# Mutating a minibinder against a putative pre-16S rRNA nuclease

The starting design was a 91-residue minibinder that laid two helices across a putative pre-16S rRNA nuclease from unclassified Acidobacteriota. All structures and binding outcomes described here were predicted by computer, not measured.

Target sequence: MEKMRVMALDVGEKTIGIAISDDLLMTAQSRPTLRRTNFDADMRHLRRLVEENEVQEVVVGNPLHMTGREGRQSKKAAAFARRLSEMIGIRVVMWDERLTSVAAEEHLRDLGLKWRQRRKHIDQIAAMLILQNYLENRRA

Starting binder sequence: MSLEEKSREELEDIRRRLERSIRYLEENEERTARIIRRLRREIRKSGGEERDKLTEKLMNATFNYRLLRSVKEFLEGIVEEIREILERMDQ

Folding the sequences together gives this model.
């Protein structure tokens, strides 16, 4: 019986949120957010995580657009997922993600300090929620 | 700009987006609570190294649960502020 972990990614413009499952696929564990620099550096970081944690599958969040089906962020996430699969040679799937729209909401940024402090919490849980939902659906 | 300076339409849009996120967080609170209950049952059946590993997972799930609730409560606070502003507009 081989233990296999799943990693989830919340791909943003400046950061990538990361969560990795336990070896029983029961819980999602947040990992330090990757601050993006360039594509090659980002890929090297993710490859290390995949190898170090024996990750067999990656789930990339698919941010749903509130007024349309294929938003700019959804297209960017899909492109990132395709390149990740090509570069690392690992199975990559897309999964619905709903907190990204709140985190990017321009109107909430006008709330200043309160929003910035809570934004870190929202970013911290985004990848974890993608993974938790995926794992729950996978067991069904 | 503060929430009070926004138009009715902008406030309604923000409120709807927040309410969708709140429902999503509520669903995940419930899922996390189920994971916690399952972990507690498995811990009662376990011992030694297995129990230690399960206990670590329980601590992580509990932390996740508290974090989910913290984010939800923050968003609920904003929704309440918006509702109060809209009520003043309807006087």
């Amino acid at each position: 019986m081989e233990k296999m972990r799943v990693m989830a990614l919340d791909v943003g413009e400046k950061t990538i949120g990361i969560a990795i499952s336990d070896d029983l696929l029961m819980t999602a564990q947040s990992r330090p957010t990757l601050r993006r620099t360039n594509f090659d550096a980002d890929m090297r970081h993710l490859r290390r995580l995949v190898e170090e944690n024996e990750v067999q599958e990656v789930v990339v969040g698919n941010p749903l657009h509130m007024t349309g089906r294929e938003g700019r962020q959804s297209k960017k996430a899909a492109a990132f997922a395709r390149r990740l699969s090509e570069m690392i040679g690992i199975r990559v799937v897309m999964w619905d993600e709903r907190l990204t729209s709140v985190a990017a909401e321009e109107h909430l940024r006008d709330l200043g300090l309160k929003w910035r402090q809570r934004r870190k919490h929202i970013d911290q849980i985004a990848a974890m929620l993608i993974l938790q939902n995926y794992l729950e659906n996978r067991r069904a | 700009m503060s929430l009070e300076e926004k138009s009715r339409e902008e406030l309604e849009d923000i409120r709807r987006r927040l309410e969708r996120s709140i429902r999503y967080l509520e669903e995940n609170e419930e899922r996390t609570a189920r994971i916690i209950r399952r972990l507690r049952r498995e811990i009662r059946k376990s011992g030694g190294e297995e129990r230690d590993k399960l206990t670590e997972k329980l601590m992580n799930a509990t932390f996740n649960y508290r974090l989910l609730r913290s984010v939800k409560e923050f968003l609920e606070g904003i929704v309440e502020e918006i509702r109060e502003i809209l009520e003043r507009m309807d006087q």

The binder's first helix ran from target His107 past Leu99 to the polar side chains of Gln132, Asn133 and Glu136. Its second helix returned from the target loop around Asp23, crossed the hydrophobic Ile125, Met128 and Leu129, and reached Trp115 and Leu111. This design was the first lead, and each mutant was built on and compared with the current lead.

## 1. L68I

L68I gave a predicted gain and became the current lead. On the second helix, binder Leu68 had rested against target Leu129, whereas isoleucine reached Met128 as well. Moving the side-chain branch nearer the backbone probably improved the fit to this hydrophobic surface.

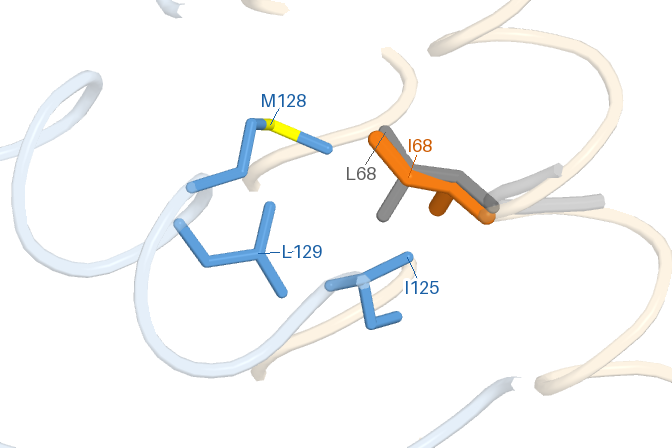
L68I is shown with the old side chain gray, the new one orange, and target Ile125, Met128 and Leu129 blue. Dashes in these pictures mark polar contacts in a single prediction; the text follows the consensus of the predictions, so the two can differ.

## 2. T32S and R38E

The first-helix pair T32S and R38E was predicted to be helpful and was carried forward. Serine preserved threonine's hydrogen bond to target Gln132. Glutamate stayed against target Met26 while removing a positive charge near target Arg139. Relief of repulsion is a plausible explanation, although neither mutation was tested alone.

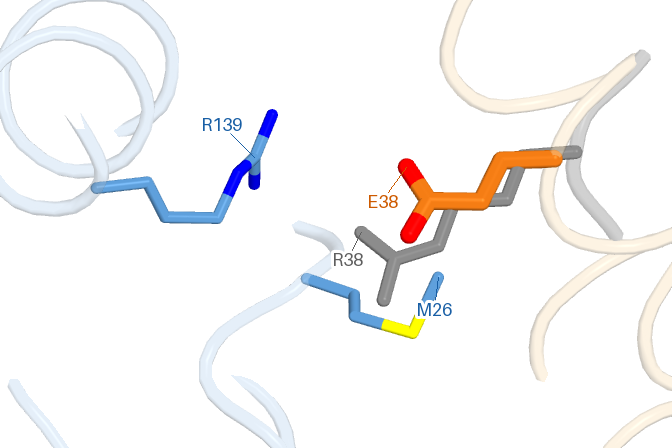
R38E is shown with target Met26 and Arg139.

## 3. M1R and N28M

M1R with N28M caused a large predicted loss and was discarded. In the lead, the backbone of binder Met1 hydrogen-bonded to target Asp110, and binder Asn28, on the first helix, bonded to target Gln132 and Asn133. The mutant could not be placed reliably, and the two effects could not be separated.

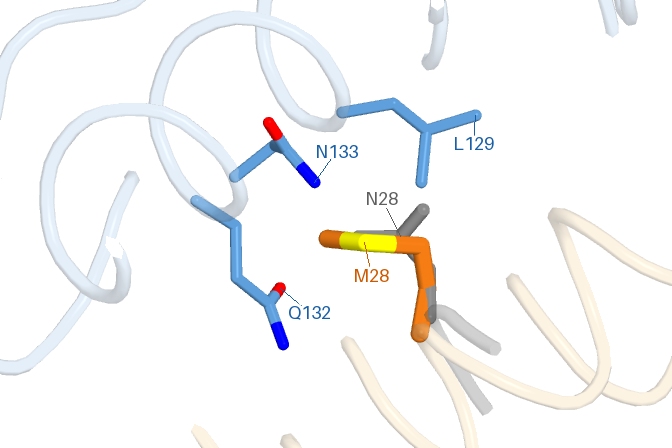
N28M is shown with target Leu129, Gln132 and Asn133.

## 4. K6I and L67G

With K6I and L67G, the design was far less likely to bind, by the model, so the lead stood. Binder Lys6, in the opening loop, had formed a salt bridge with target Asp110, while binder Leu67 had covered target His121 and Ile125. No dependable complex emerged, but losing either the charge or the packing could have mattered, and glycine also tends to destabilize helices.

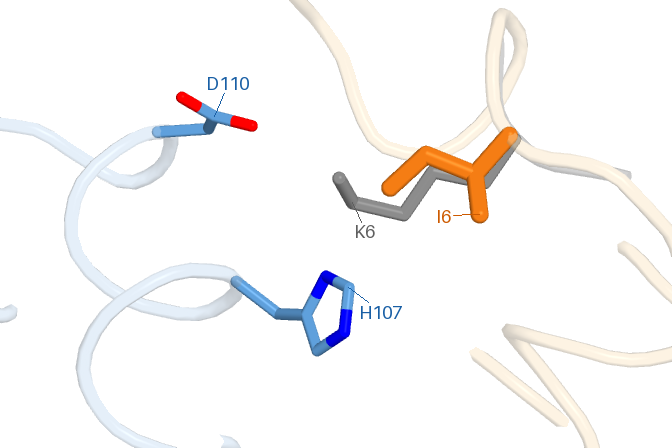
K6I is overlaid on the earlier design's pose beside target His107 and Asp110.

## 5. I35A and K57Y

Combining I35A and K57Y left predicted binding about the same, and the pair was not adopted. Alanine gave up binder Ile35's contact with target Gln132 and only grazed Met26. Tyrosine replaced binder Lys57's salt bridge to target Asp23 with a hydrogen bond. Both mutations might have been neutral, or their effects might have cancelled.

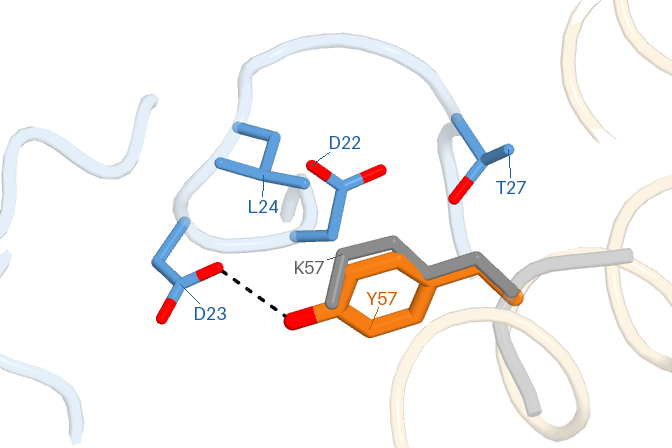
K57Y appears with target Asp22, Asp23, Leu24 and Thr27.

## 6. F74L

F74L was predicted to be very harmful and was rejected. Binder Phe74, on the second helix, had lain against target Lys114, Trp115 and Arg118. The mutant's placement was uncertain, but leucine is also hydrophobic, so the loss suggests that this site favored the size and flat face of an aromatic ring.

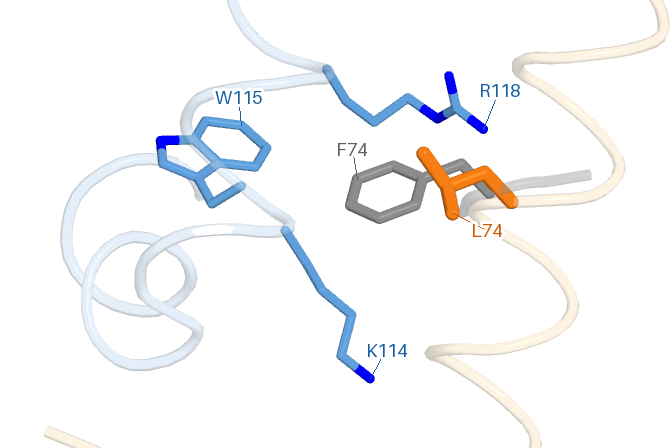
F74L is overlaid on the earlier design's pose beside target Lys114, Trp115 and Arg118.

## 7. I14K, N28M and N60Q

A large predicted loss followed I14K, N28M and N60Q, and none was kept. Binder Ile14 had leaned on target His107, while binder Asn60 had only brushed target Gln29. No trustworthy arrangement was found. The recurrence of N28M from mutant 3 cast suspicion on it without isolating it.

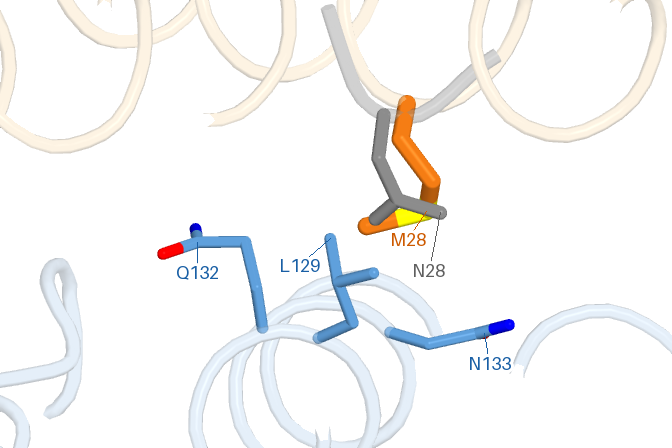
N28M appears beside target Leu129, Gln132 and Asn133.

## 8. K57Y

On its own, K57Y produced a predicted gain and entered the lead. Like lysine, tyrosine lay against target Asp22 and Leu24. It hydrogen-bonded to target Asp23, and binder Lys53 took over the salt bridge, so the acidic loop apparently gained an aromatic neighbor without losing a charged partner. By comparison, I35A had probably offset this benefit in mutant 5.

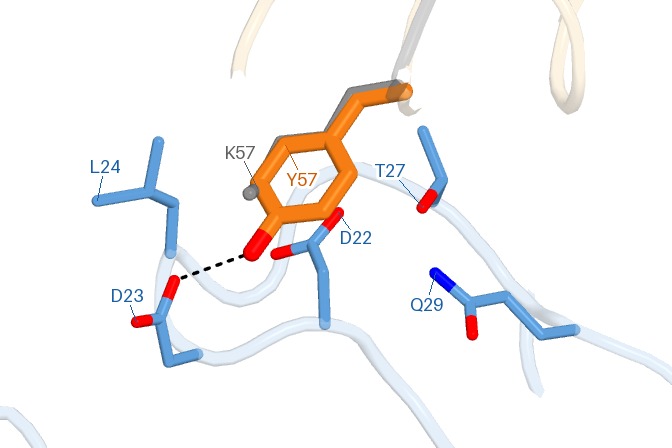
K57Y is shown with target Asp22, Asp23, Leu24, Thr27 and Gln29.

## 9. T62Q

T62Q was predicted to be harmless but brought no advantage, leaving the lead unchanged. Neither side chain at this second-helix position touched the target consistently, and some shifts in packing elsewhere had no evident net effect.

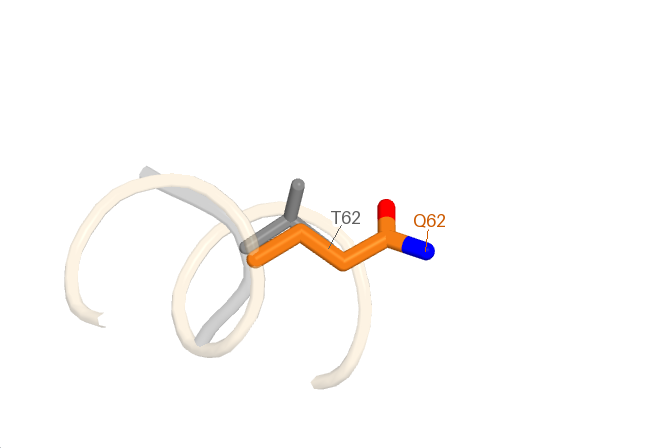
T62Q is shown with no target residue close enough to draw.

## 10. I78V

The prediction hardly moved with I78V, which was not retained. Valine reached target Leu108 and Leu111 from the second helix just as isoleucine had, suggesting that the extra carbon was dispensable.

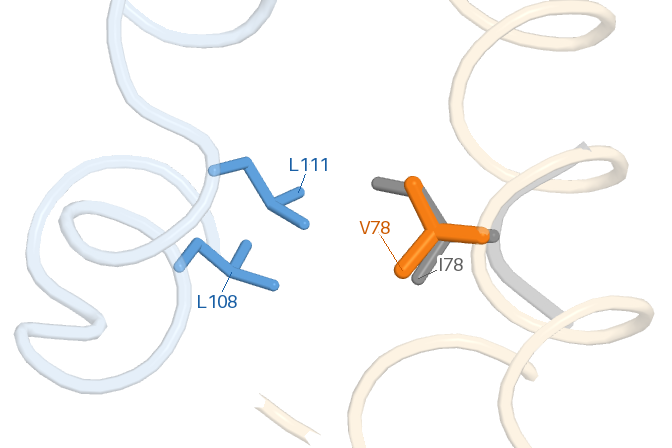
I78V appears with target Leu108 and Leu111.

## 11. Y24F and R31F

The Y24F and R31F mutant was about as likely to bind as the lead, by the model, and was set aside. Both first-helix positions lost their hydrogen bonds to target Asn133. However, binder Phe24 still lay against target Arg98, Leu129 and Asn133, and binder Phe31 against target Gln132 and Glu136. Packing may therefore have been sufficient here.

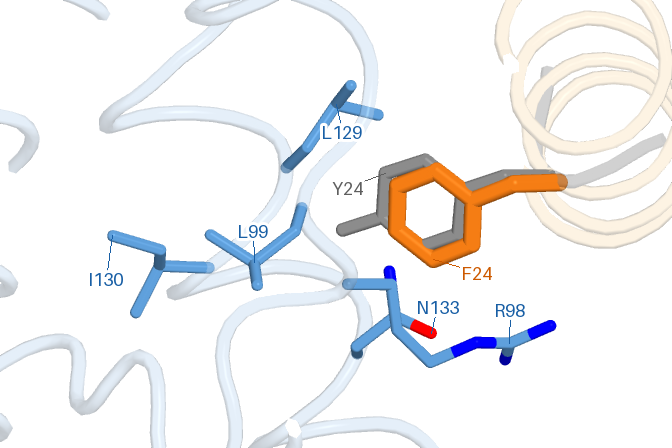
Y24F is shown with target Arg98, Leu99, Leu129, Ile130 and Asn133.

## 12. L3M and I68G

Together, L3M and I68G brought a large predicted loss and were dropped. Methionine failed to maintain binder Leu3's contact with target Leu111. Glycine withdrew from target Met128 and Leu129, scarcely reaching Ile125, and binder Lys6 lost its salt bridge. Uncovering the hydrophobic center was a likely cause, though L3M may have contributed.

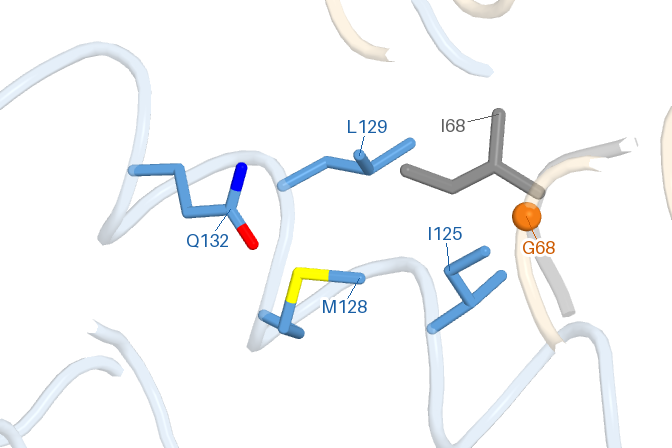
I68G appears with target Ile125, Met128, Leu129 and Gln132.

## 13. Y24W and N28L

Y24W with N28L was predicted to be strongly harmful, and the lead stood. Tryptophan contacted target Glu97, Arg98 and Leu99 but left Leu129 and Asn133. Leucine touched target Asn133 without reproducing binder Asn28's hydrogen bonds. The second helix also lost contacts with target His121 and Met128, suggesting that the pair disturbed the binder's overall seating.

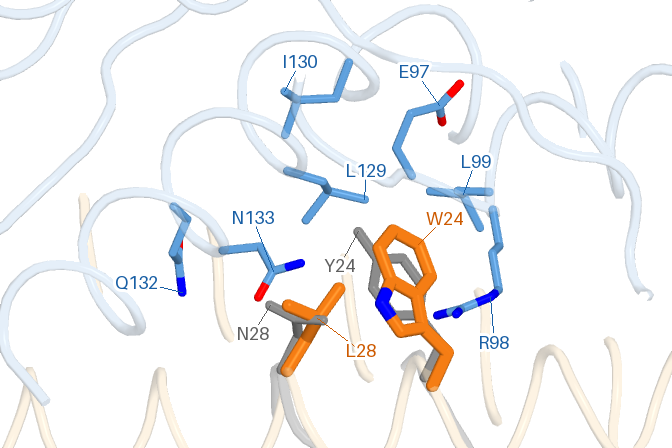
Y24W and N28L are shown with target residues including Arg98, Leu99, Leu129, Gln132 and Asn133.

## 14. R31M and L75W

R31M and L75W were jointly neutral in the prediction and were not adopted. Methionine lay along target Gln132, Asn133 and Glu136 without arginine's hydrogen bond. Tryptophan reached target Leu108 and Ile122, whereas binder Leu75 had no persistent partner in the lead. Added contact did not, in this combination, yield a benefit.

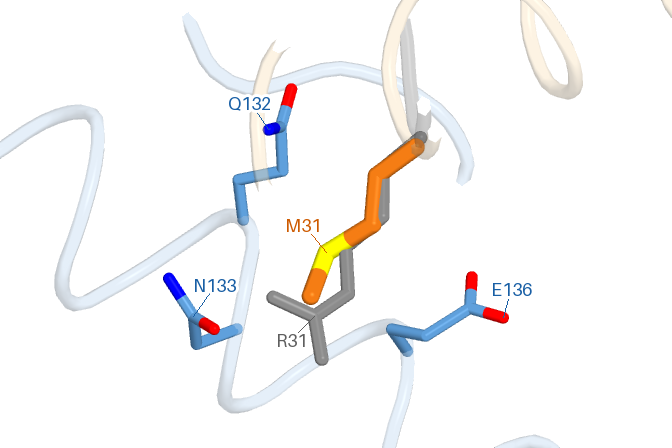
R31M appears with target Gln132, Asn133 and Glu136.

## 15. N28M

N28M alone made binding far less likely, by the model, and was rejected. Methionine fitted against target Leu129, Gln132 and Asn133, and the backbone hydrogen bond to Gln132 survived. The side-chain bonds to target Gln132 and Asn133 disappeared, however, as did binder Tyr24's bond to the latter. The site apparently favored a compact polar amide, and this mutation could have sufficed to explain mutants 3 and 7.

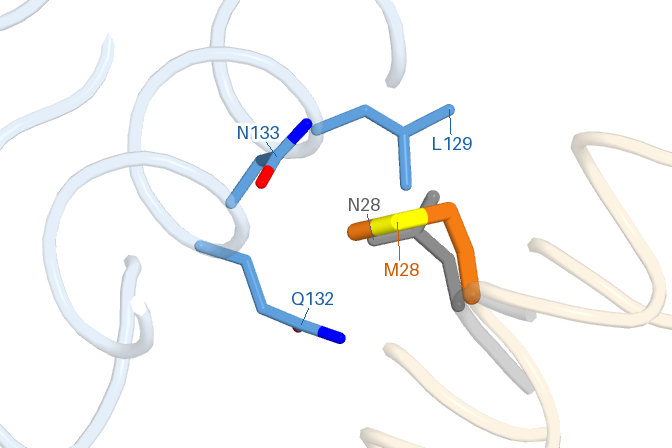
N28M is drawn with target Leu129, Gln132 and Asn133.

## 16. N28T, I35M and F74Y

The combination of N28T, I35M and F74Y suffered a large predicted loss and was discarded. Threonine, although polar, kept only the packing on target Leu129. Methionine traded target Gln132 for Met26, and tyrosine traded target Lys114 for Ile122 while staying on Trp115 and Arg118. Losing binder Asn28's hydrogen bonds fitted the earlier pattern, but the other mutations could have shared responsibility.

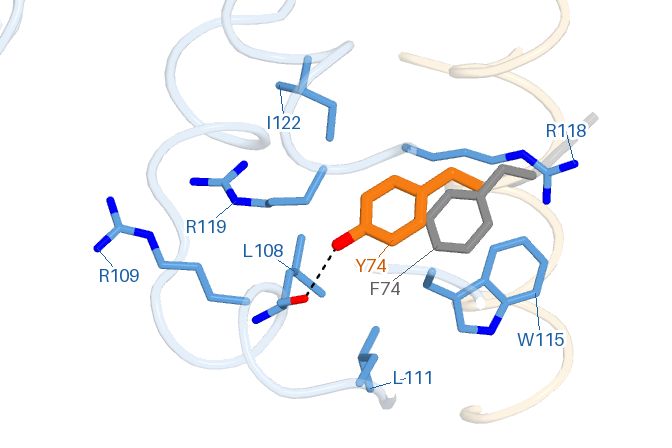
F74Y is shown with target residues including Trp115, Arg118 and Ile122.

## 17. N60H, L67E and L75F

N60H, L67E and L75F, all on the second helix, gave a predicted gain and formed the new lead. Histidine maintained contact with target Gln29. Glutamate gave up leucine's packing on target Gln124 and Ile125 but added a hydrogen bond to His121, a suitable partner for a carboxylate. Phenylalanine reached the hydrophobic target Ile122. Elsewhere, binder Arg17 engaged target Glu70, Ser101 and Ala104. No single mutation could be credited.

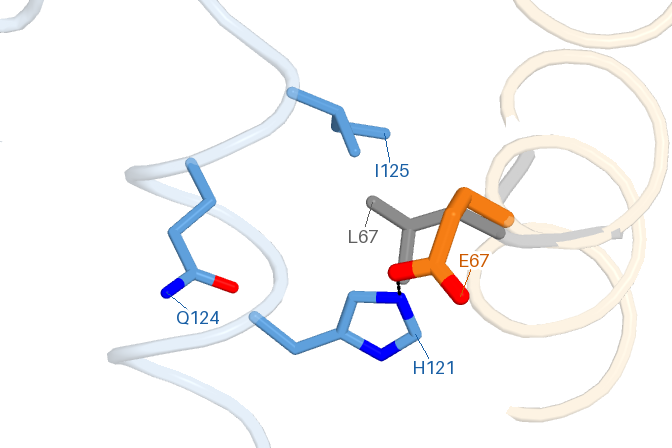
L67E appears with target His121, Gln124 and Ile125.

## 18. R17G

R17G was predicted to be harmless, though it did not displace the lead. Glycine abolished a salt bridge from the first helix to target Glu70 and a hydrogen bond to Ser101, and only skimmed Ala104. The contacts did not explain this tolerance; such bonds may have contributed little.

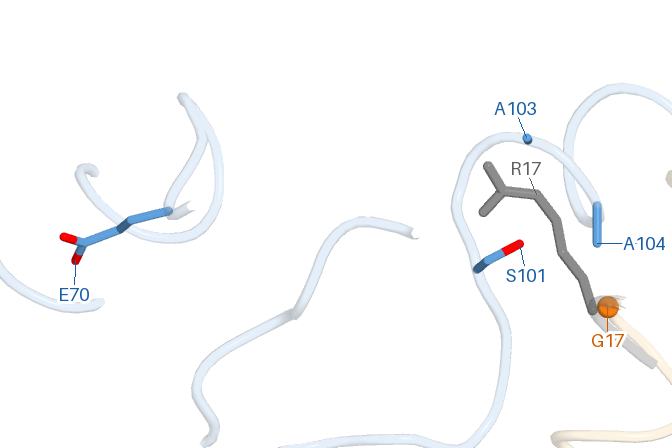
R17G is shown with target Glu70, Ser101, Ala103 and Ala104.

## 19. L25D

L25D led to a predicted loss and was not kept. Binder Leu25, on the first helix, had nestled against target Leu99, whereas aspartate found no lasting partner. Binder Glu10 and Arg17 also lost contacts. A short, charged side chain was presumably a poor match for this hydrophobic spot.

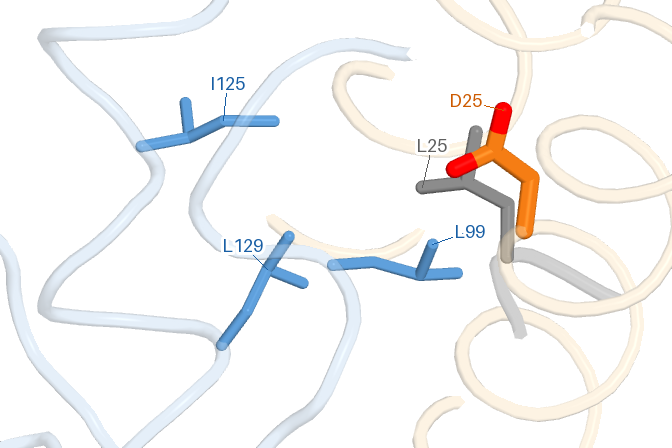
L25D appears with target Leu99, Ile125 and Leu129.

## The final design and the target's preferences

Mutant 17 was the best overall and was far more likely to bind than the starting design, by the model. It carried T32S, R38E, K57Y, N60H, L67E, L68I and L75F, and its interface was predicted with confidence.

Final binder sequence: MSLEEKSREELEDIRRRLERSIRYLEENEERSARIIRELRREIRKSGGEERDKLTEYLMHATFNYREIRSVKEFFEGIVEEIREILERMDQ

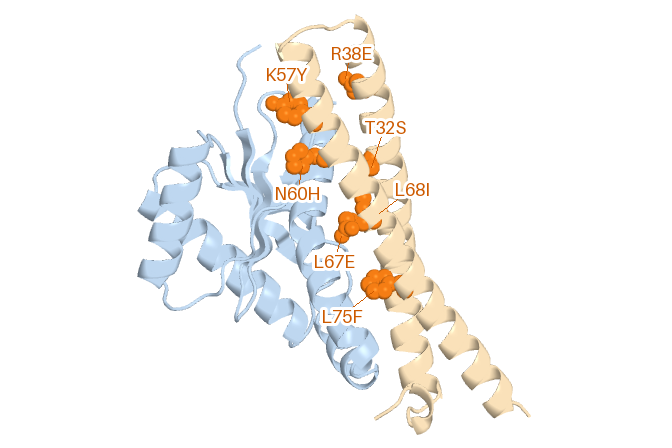
The final complex is shown with the target pale blue, the binder pale orange, and side chains that differ from the start as orange spheres.

The predictions favored a binder that combined hydrophobic packing with a well-placed polar group. Single mutations gave the clearest evidence, supporting binder Asn28 facing target Gln132 and Asn133, aromatic Phe74 beside target Trp115 and Arg118, Ile68 on target Met128 and Leu129, Leu25 on target Leu99, and Tyr57 at the target's Asp23 loop. Other choices were supported only in groups: binder Ser32 with Glu38, which removed a like charge near target Arg139, and binder His60, Glu67 and Phe75, facing target Gln29, His121 and Ile122 respectively.

Binder positions 17, 31, 62 and 78 tolerated the substitutions tried, and position 24 accepted phenylalanine. The predictions argued against replacing binder Asn28, reducing Phe74 to leucine or putting aspartate at position 25. Less directly, they also disfavored trimming binder Ile35 to alanine or placing glycine at positions 67 and 68, where the second helix crossed the target's hydrophobic center.